# Designing a minibinder against a prealbumin-like fold

Our target is a prealbumin-like fold domain-containing protein from a Gemmatimonadota bacterium.

Target sequence: MWAGTLVVLSMTQACEEVFTPSFTYASVEVVVTLPDGQGVSGVPLVLYNGTRHLDYGKTDSLGVSRFDLVPEGDLGVSSVPTRYFYATQHPDGYYKTFRVAEGDEIRVEFQYEDARGSIALRVLDQDSVPQSGFVVELYTASGTQERTTLSESGSVLFSELTPADYGVRVLGSGACPLLPDGFVYRDGLIVSLRQNLEIEIVLPPCFT

Starting binder: GLKLIDIDVDLIENALIKTYKKDGKELIVKVKITDDPDKYELAFQVASVLAEKYPDDEEIEVDMTVKEAEKFVEENQ

This is the structural model for those sequences.
């Protein structure tokens, strides 16, 4: 009679081989970087199969997020802009697709840039004399973003501006019959990615 | 089915734009968070819900506050 250990070892090994998984899941590593190679942290990510959200991630302090246990198939990853950092590529700036096979280690890279620009305002009278001391407001469709006062040289710099459609207005201090709203303005100031605008406003004589 | 093909930003309106394709036709969903335009993740979630609810539309454009968007996403998941 064979020993029960010998038969048990043969059957146990065969059973374990039958029940042992024979495949390996894939992984996807997502990296979001600036042109100098610095990582962009806090970028929300979504892993997709078609439109179905498989998993969610967020880049760490190195600009990295990793998805493990990823199934095979035609998948995608999305990112979104952050407050100051926007994608440099078009199309595929915020959405990338790739084919995944069992056991793959996929790397997906998003290239972002610091998108902030500026508006430099100079305010003159009709004799080209710089005007100082007036309150200036920077605004968007969402309302006033900044409020400040013209320098002694008749200027102000609005810096670190995200891309948007801006306006500037110079508030009057007295009654000006030519300006029933009490201010002079310039709108339609579109600050695109990293754009620096230079704007000049000429005040009417009654503005003071 | 409905397939996501692009994500972009309207720099003038500070809106998130998601483009989908279904049966050879495009669906464009544009979402702006009016009181905090930097809330692109929330705009993204709103757009996903809209695409699932109205997959046969050609264009959807909505403006929402943060509170409205959070309520909309919560109520439609």
């Amino acid at each position: 009679m064979w020993a029960g250990t010998l038969v048990v070892l043969s059957m146990t090994q065969a059973c374990e081989e039958v029940f042992t998984p024979s495949f390996t899941y894939a992984s996807v590593e997502v990296v979001v970087t600036l042109p100098d190679g610095q990582g962009v942290s806090g970028v929300p990510l979504v892993l997709y199969n078609g439109t179905r959200h498989l998993d969610y991630g967020k880049t760490d302090s190195l600009g990295v997020s990793r998805f493990d246990l990823v199934p095979e198939g035609d998948l995608g990853v999305s990112s979104v802009p952050t407050r100051y950092f926007y994608a440099t590529q078009h199309p595929d700036g915020y959405y990338k697709t790739f084919r995944v096979a069992e056991g793959d280690e996929i790397r997906v890279e998003f290239q972002y840039e610091d998108a902030r620009g500026s508006i430099a305002l100079r305010v003159l009278d009709q004799d080209s004399v710089p005007q100082s001391g007036f309150v200036v407001e920077l605004y968007t469709a969402s309302g006033t973003q900044e409020r400040t006062t013209l320098s002694e040289s008749g200027s102000v710099l609005f810096s670190e501006l995200t891309p948007a459609d801006y306006g500037v207005r110079v508030l009057g201090s007295g009654a000006c019959p030519l300006l029933p709203d009490g201010f002079v303005y310039r709108d339609g100031l579109i600050v695109s990615l990293r754009q620096n605008l230079e704007i000049e406003i000429v005040l009417p004589p009654c503005f003071t | 089915g409905l397939k996501l093909i692009d994500i972009d930003v309207d720099l003038i309106e500070n809106a998130l734009i998601k483009t989908y394709k279904k049966d050879g036709k495009e669906l464009i969903v544009k979402v702006k968070i009016t009181d905090d335009p930097d809330k692109y993740e929330l705009a993204f979630q709103v757009a996903s819900v809209l695409a699932e609810k109205y997959p046969d539309d050609e264009e959807i454009e909505v403006d929402m506050t943060v509170k409205e968007a959070e309520k909309f996403v919560e109520e439609n998941q």

Every structure and binding outcome here comes from a model, and none has been measured.

## L4R/D8L/D38E/E41Q

We begin with four mutations to the starting binder, our first template. Its Leu4 packs against target Tyr48 and Tyr95, Asp8 grazes His90 and Tyr94, Asp38 forms a salt bridge with Arg83, and Glu41 rests on Pro44.

Predicted affinity decreases sharply, and the model cannot place the binder reliably. Putting a charge against two tyrosines may be costly, but we cannot separate the four effects.

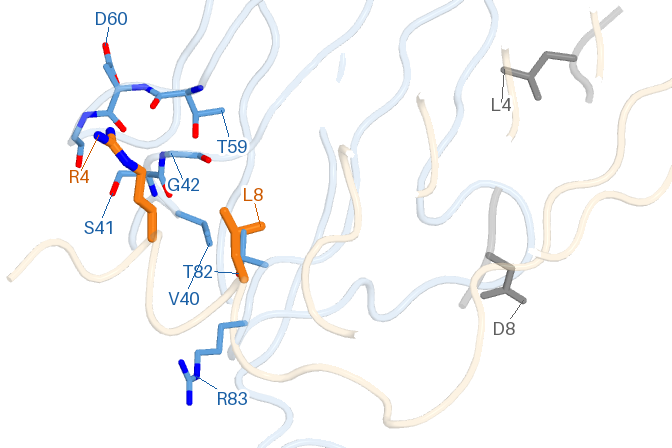
L4R and D8L overlaid on the template's pose, with old side chains in gray, new ones in orange, and target residues, including Thr59 and Arg83, in blue. Each close-up shows one of several predicted models, with close polar atoms joined by dashes; some don't hold up in repeat predictions, and the text doesn't count them.

## E41R

Now take binder Glu41 alone, the helix residue against target Pro44, and reverse its charge.

Computed binding drops steeply, leaving no dependable pose. Target Lys58 lies nearby and could plausibly favor an acid here.

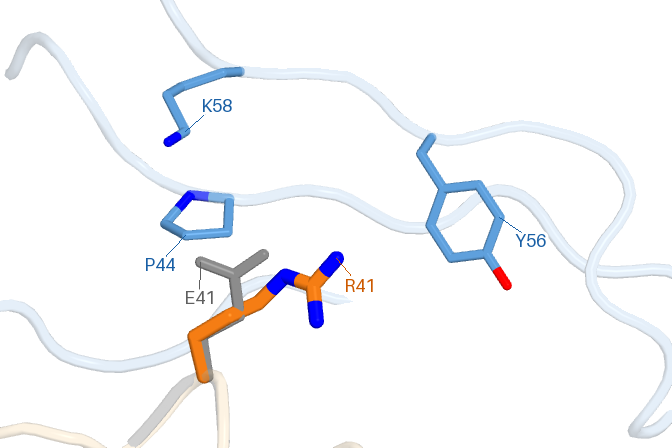
E41R overlaid on the template's pose, near target Pro44, Tyr56 and Lys58.

## I7E/D8Y/L11M/F44H

Binder Ile7 packs against target Ser78, Tyr94 and Tyr95, beside the lightly engaged Asp8. Leu11 meets target Tyr86, Pro163 and Leu193, while Phe44 covers Val46, Tyr48, Ser78 and Val80.

This design is far inferior by the score, with no settled placement. Burying a carboxylate at position 7 is one suspect among several.

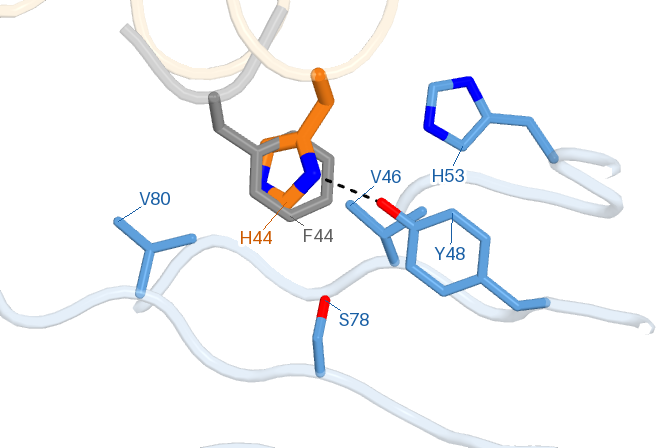
F44H beside target Val46, Tyr48, His53, Ser78 and Val80.

## E41S

Here binder Glu41, on target Pro44, becomes a small, neutral serine.

The modelled interaction gets much weaker. Ser41 only brushes target Pro44 and Val80. Since serine and arginine both fare poorly, glutamate's reach and charge may both matter.

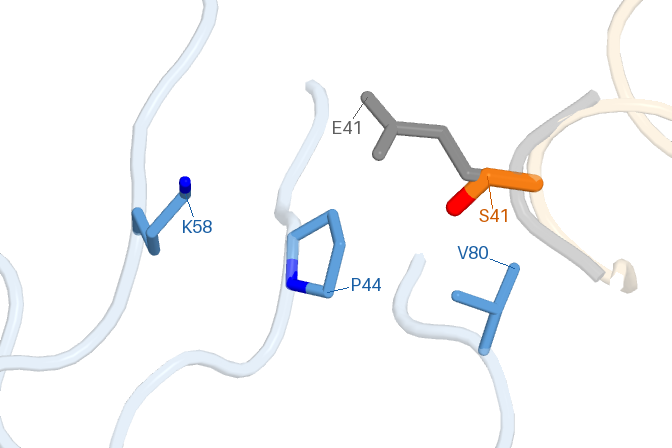
E41S with target Pro44, Lys58 and Val80.

## D8V

Binder Asp8 sits on the first strand, making only glancing contact with target His90 and Tyr94. We try valine.

By the model, this design is much less likely to bind, and its pose is uncertain. Such faint contacts do not explain so large a loss.

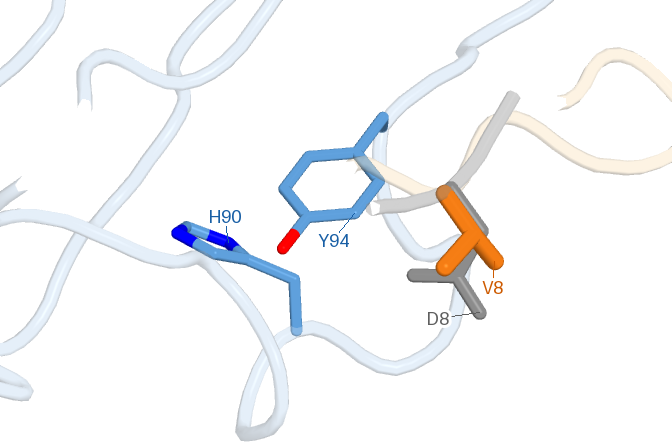
D8V near target His90 and Tyr94.

## I5V/I7Y/L11R/E41D

Binder Ile5 skims target Tyr95, and Ile7 lies against Ser78, Tyr94 and Tyr95. Leu11 occupies the target's Tyr86 patch, and Glu41 meets Pro44.

Computed binding goes down a long way, and no convincing complex emerges. Tyrosine might crowd position 7, or aspartate might fall short at 41.

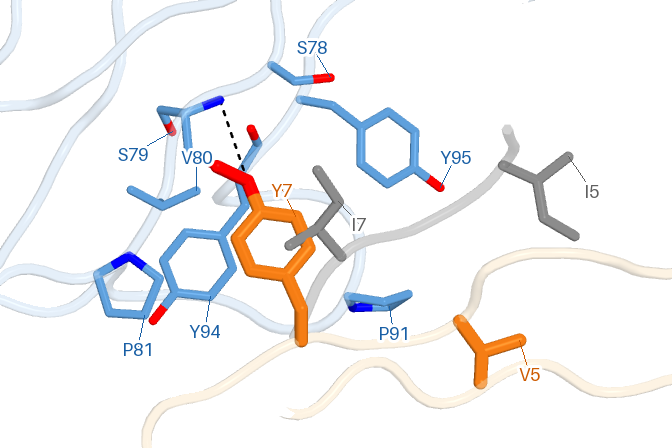
I7Y and I5V near target Ser78, Tyr94 and Tyr95.

## D8V/L11I/D38N/E41D

These mutations alter binder Asp8 near target His90, Leu11 on Tyr86, Asp38 paired with Arg83, and Glu41 on Pro44.

We see a large decrease in predicted affinity, without a trustworthy pose. D8V does that by itself, so we learn little about its companions.

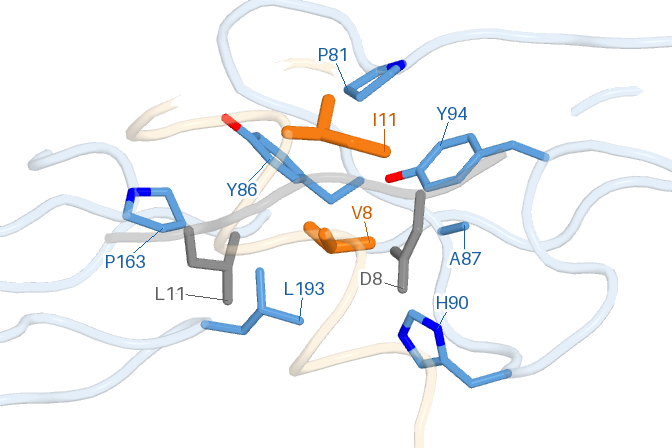
L11I and D8V overlaid on the template's pose, near target Tyr86, His90, Tyr94 and Pro163.

## F44Q

Binder Phe44 projects from the first helix onto target Val46, Tyr48, Ser78 and Val80. We exchange its ring for an amide.

The modelled interaction gets much stronger, and this becomes the template. Gln44 hydrogen-bonds to target Tyr48 and Ser78 while still packing on Val80. Elsewhere, binder Lys18 gains a hydrogen bond to target Tyr48, and binder Ser48 gains one to His53. The likely lesson is that this patch offers hydroxyl groups that glutamine can satisfy and phenylalanine cannot.

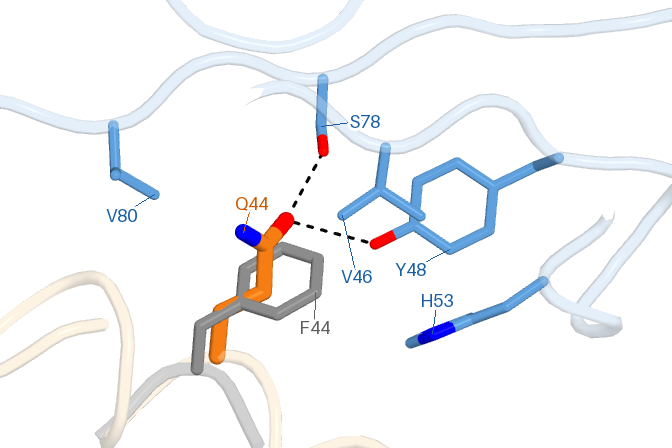
F44Q among target Val46, Tyr48, His53, Ser78 and Val80.

## L2I/L4I/I5L/L11V

Next come four swaps among aliphatic residues. Binder Leu2 touches target Thr51, Leu4 packs on Tyr48 and Tyr95, Ile5 grazes Tyr95, and Leu11 meets Tyr86, Pro163 and Leu193.

By the score, the result is far inferior to the new template, and the binder finds no reliable position. All four stay hydrophobic, so shape probably matters, though we cannot say where.

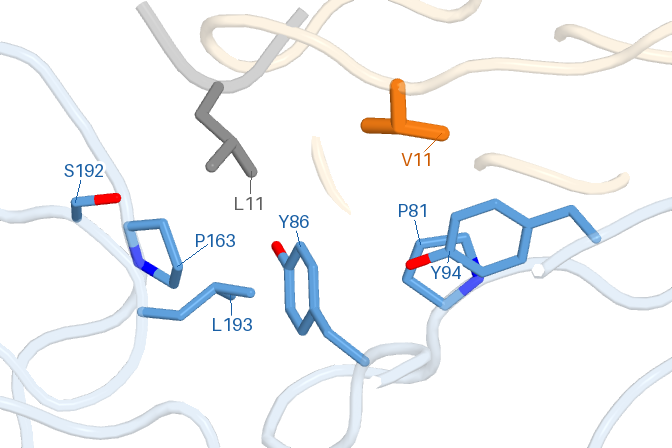
L11V overlaid on the template's pose, near target Tyr86, Pro163 and Leu193.

## T34K/S48D/E52L/V66T

Binder Thr34 hydrogen-bonds through its backbone to target Ser142, and Ser48 bonds to His53. Glu52 and Val66 make no lasting target contact.

Predicted affinity increases, and all four mutations enter the template. Binder Asp48 hydrogen-bonds to both target His53 and Tyr48, and packs against that tyrosine. Lys34 keeps the backbone bond, Leu52 brushes target Thr51, and Thr66 remains uninvolved. Binder Lys3 also settles on target Gly50, whose backbone now bonds with that of Leu4. The richer network around Asp48 is an attractive explanation, but no design isolates it.

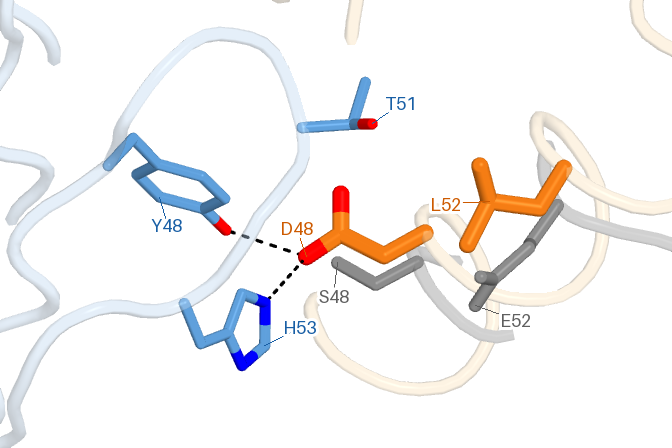
S48D and E52L beside target Tyr48, Thr51 and His53.

## K3R/N14S/E41R/L52Y

Binder Lys3 rests on target Gly50, and Asn14 hydrogen-bonds to the backbone of Pro163. Glu41 packs on target Pro44, and Leu52 just reaches Thr51.

Computed binding goes down. Arg3 keeps its contact, but Ser14 and Tyr52 lose theirs, and Arg41 only skims target Pro44 and Val80. The missing hydrogen bond and the charge reversal could both contribute.

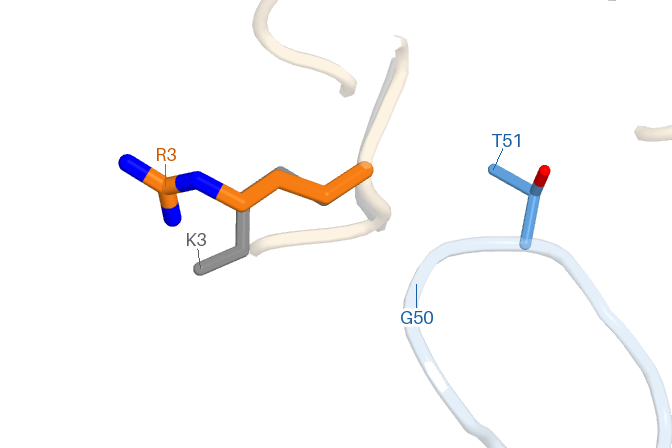
K3R beside target Gly50 and Thr51.

## I7V

We trim one carbon from binder Ile7, which contacts target Ser78, Tyr94 and Tyr95.

Predicted affinity is essentially unchanged, so the template stays. Val7 loses Ser78 but holds both tyrosines, suggesting that they are the more important partners. Binder Glu41 also forms a salt bridge with target Lys58 here, consistent with our earlier guess about its charge.

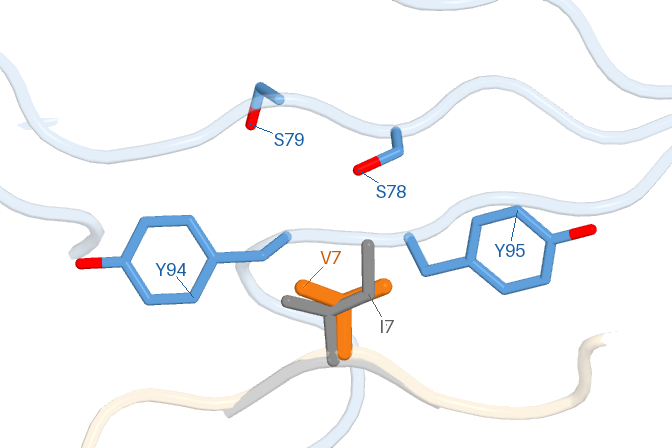
I7V near target Ser78, Tyr94 and Tyr95.

## D6N/I7V/V9L/Y20H

Binder Asp6 lightly touches target Tyr95, and Ile7 packs on Ser78 and the Tyr94–Tyr95 pair. Val9 sits against target Pro81 and Tyr94, and Tyr20 against Thr51.

The model finds this design far less likely to bind and offers no firm pose. I7V is tolerated alone, which points to the other mutations or the combination. Perhaps leucine is too bulky at position 9.

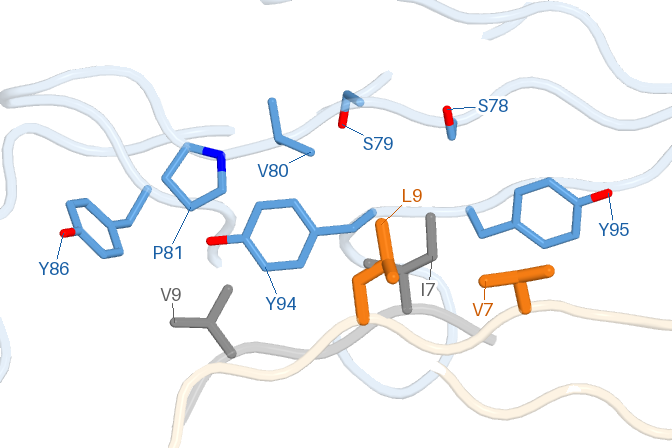
I7V and V9L overlaid on the template's pose, near target Pro81, Tyr94 and Tyr95.

## L11E

Now we put a charge in place of binder Leu11, the loop residue against target Tyr86, Pro163 and Leu193.

The modelled interaction is about as strong as before, and we keep leucine. Glu11 loses Leu193 but retains the other two contacts. Its methylenes may supply enough packing while its carboxylate stays in water.

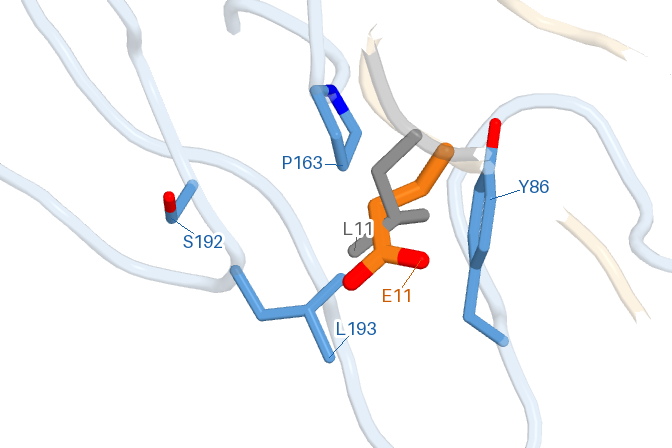
L11E near target Tyr86, Pro163 and Leu193.

## T65S

Binder Thr65 lies in a loop with no persistent target contact, and this mutation removes its methyl group.

Computed binding holds roughly level, and the template stands. Ser65 makes no steady contact either, which probably explains the indifference.

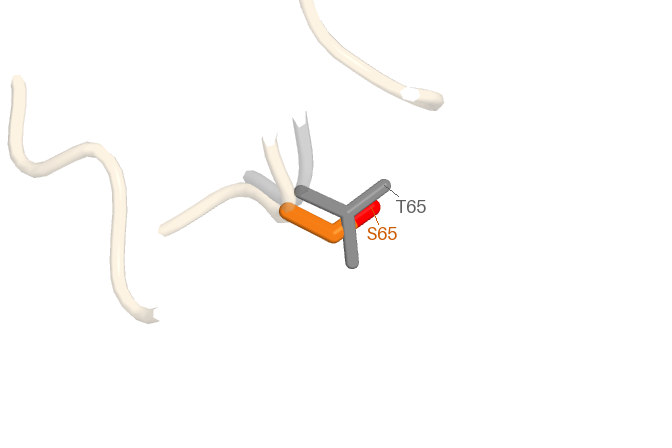
T65S, with no target residue close enough to draw.

## What this target wants

The best design carries T34K/F44Q/S48D/E52L/V66T. It is far superior to the start by the score, and its interface is confidently predicted.

Final binder: GLKLIDIDVDLIENALIKTYKKDGKELIVKVKIKDDPDKYELAQQVADVLALKYPDDEEIEVDMTTKEAEKFVEENQ

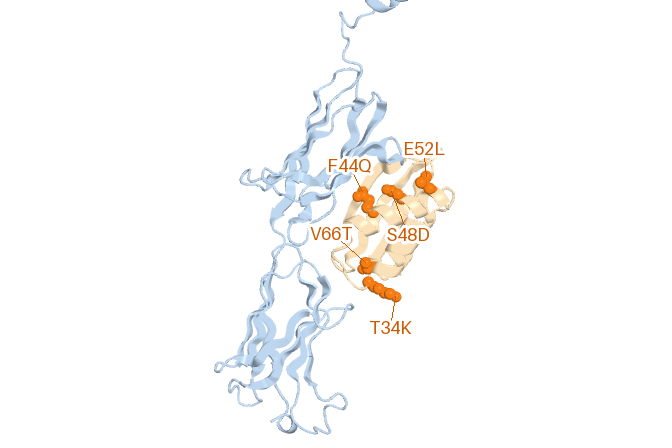
The final complex, with the target in pale blue, the binder in pale orange, and side chains that differ from the start as orange spheres.

The predictions favor hydrogen-bonding side chains around target Tyr48, His53 and Ser78. Glutamine at binder position 44 has the clearest support, with Lys18 and Asp48 extending the network.

Beside it, they favor keeping aliphatic packing: binder Leu4 on target Tyr48 and Tyr95, isoleucine or valine at 7 on Tyr94 and Tyr95, and Val9 on Pro81 and Tyr94. Binder position 11 accepts leucine or glutamate against target Tyr86 and Pro163, and Asn14 supplies a bond to that proline's backbone.

The predictions argue against phenylalanine at binder position 44, arginine or serine in place of Glu41, and valine in place of Asp8. They also discourage changing several first-strand residues together, even when each swap looks conservative.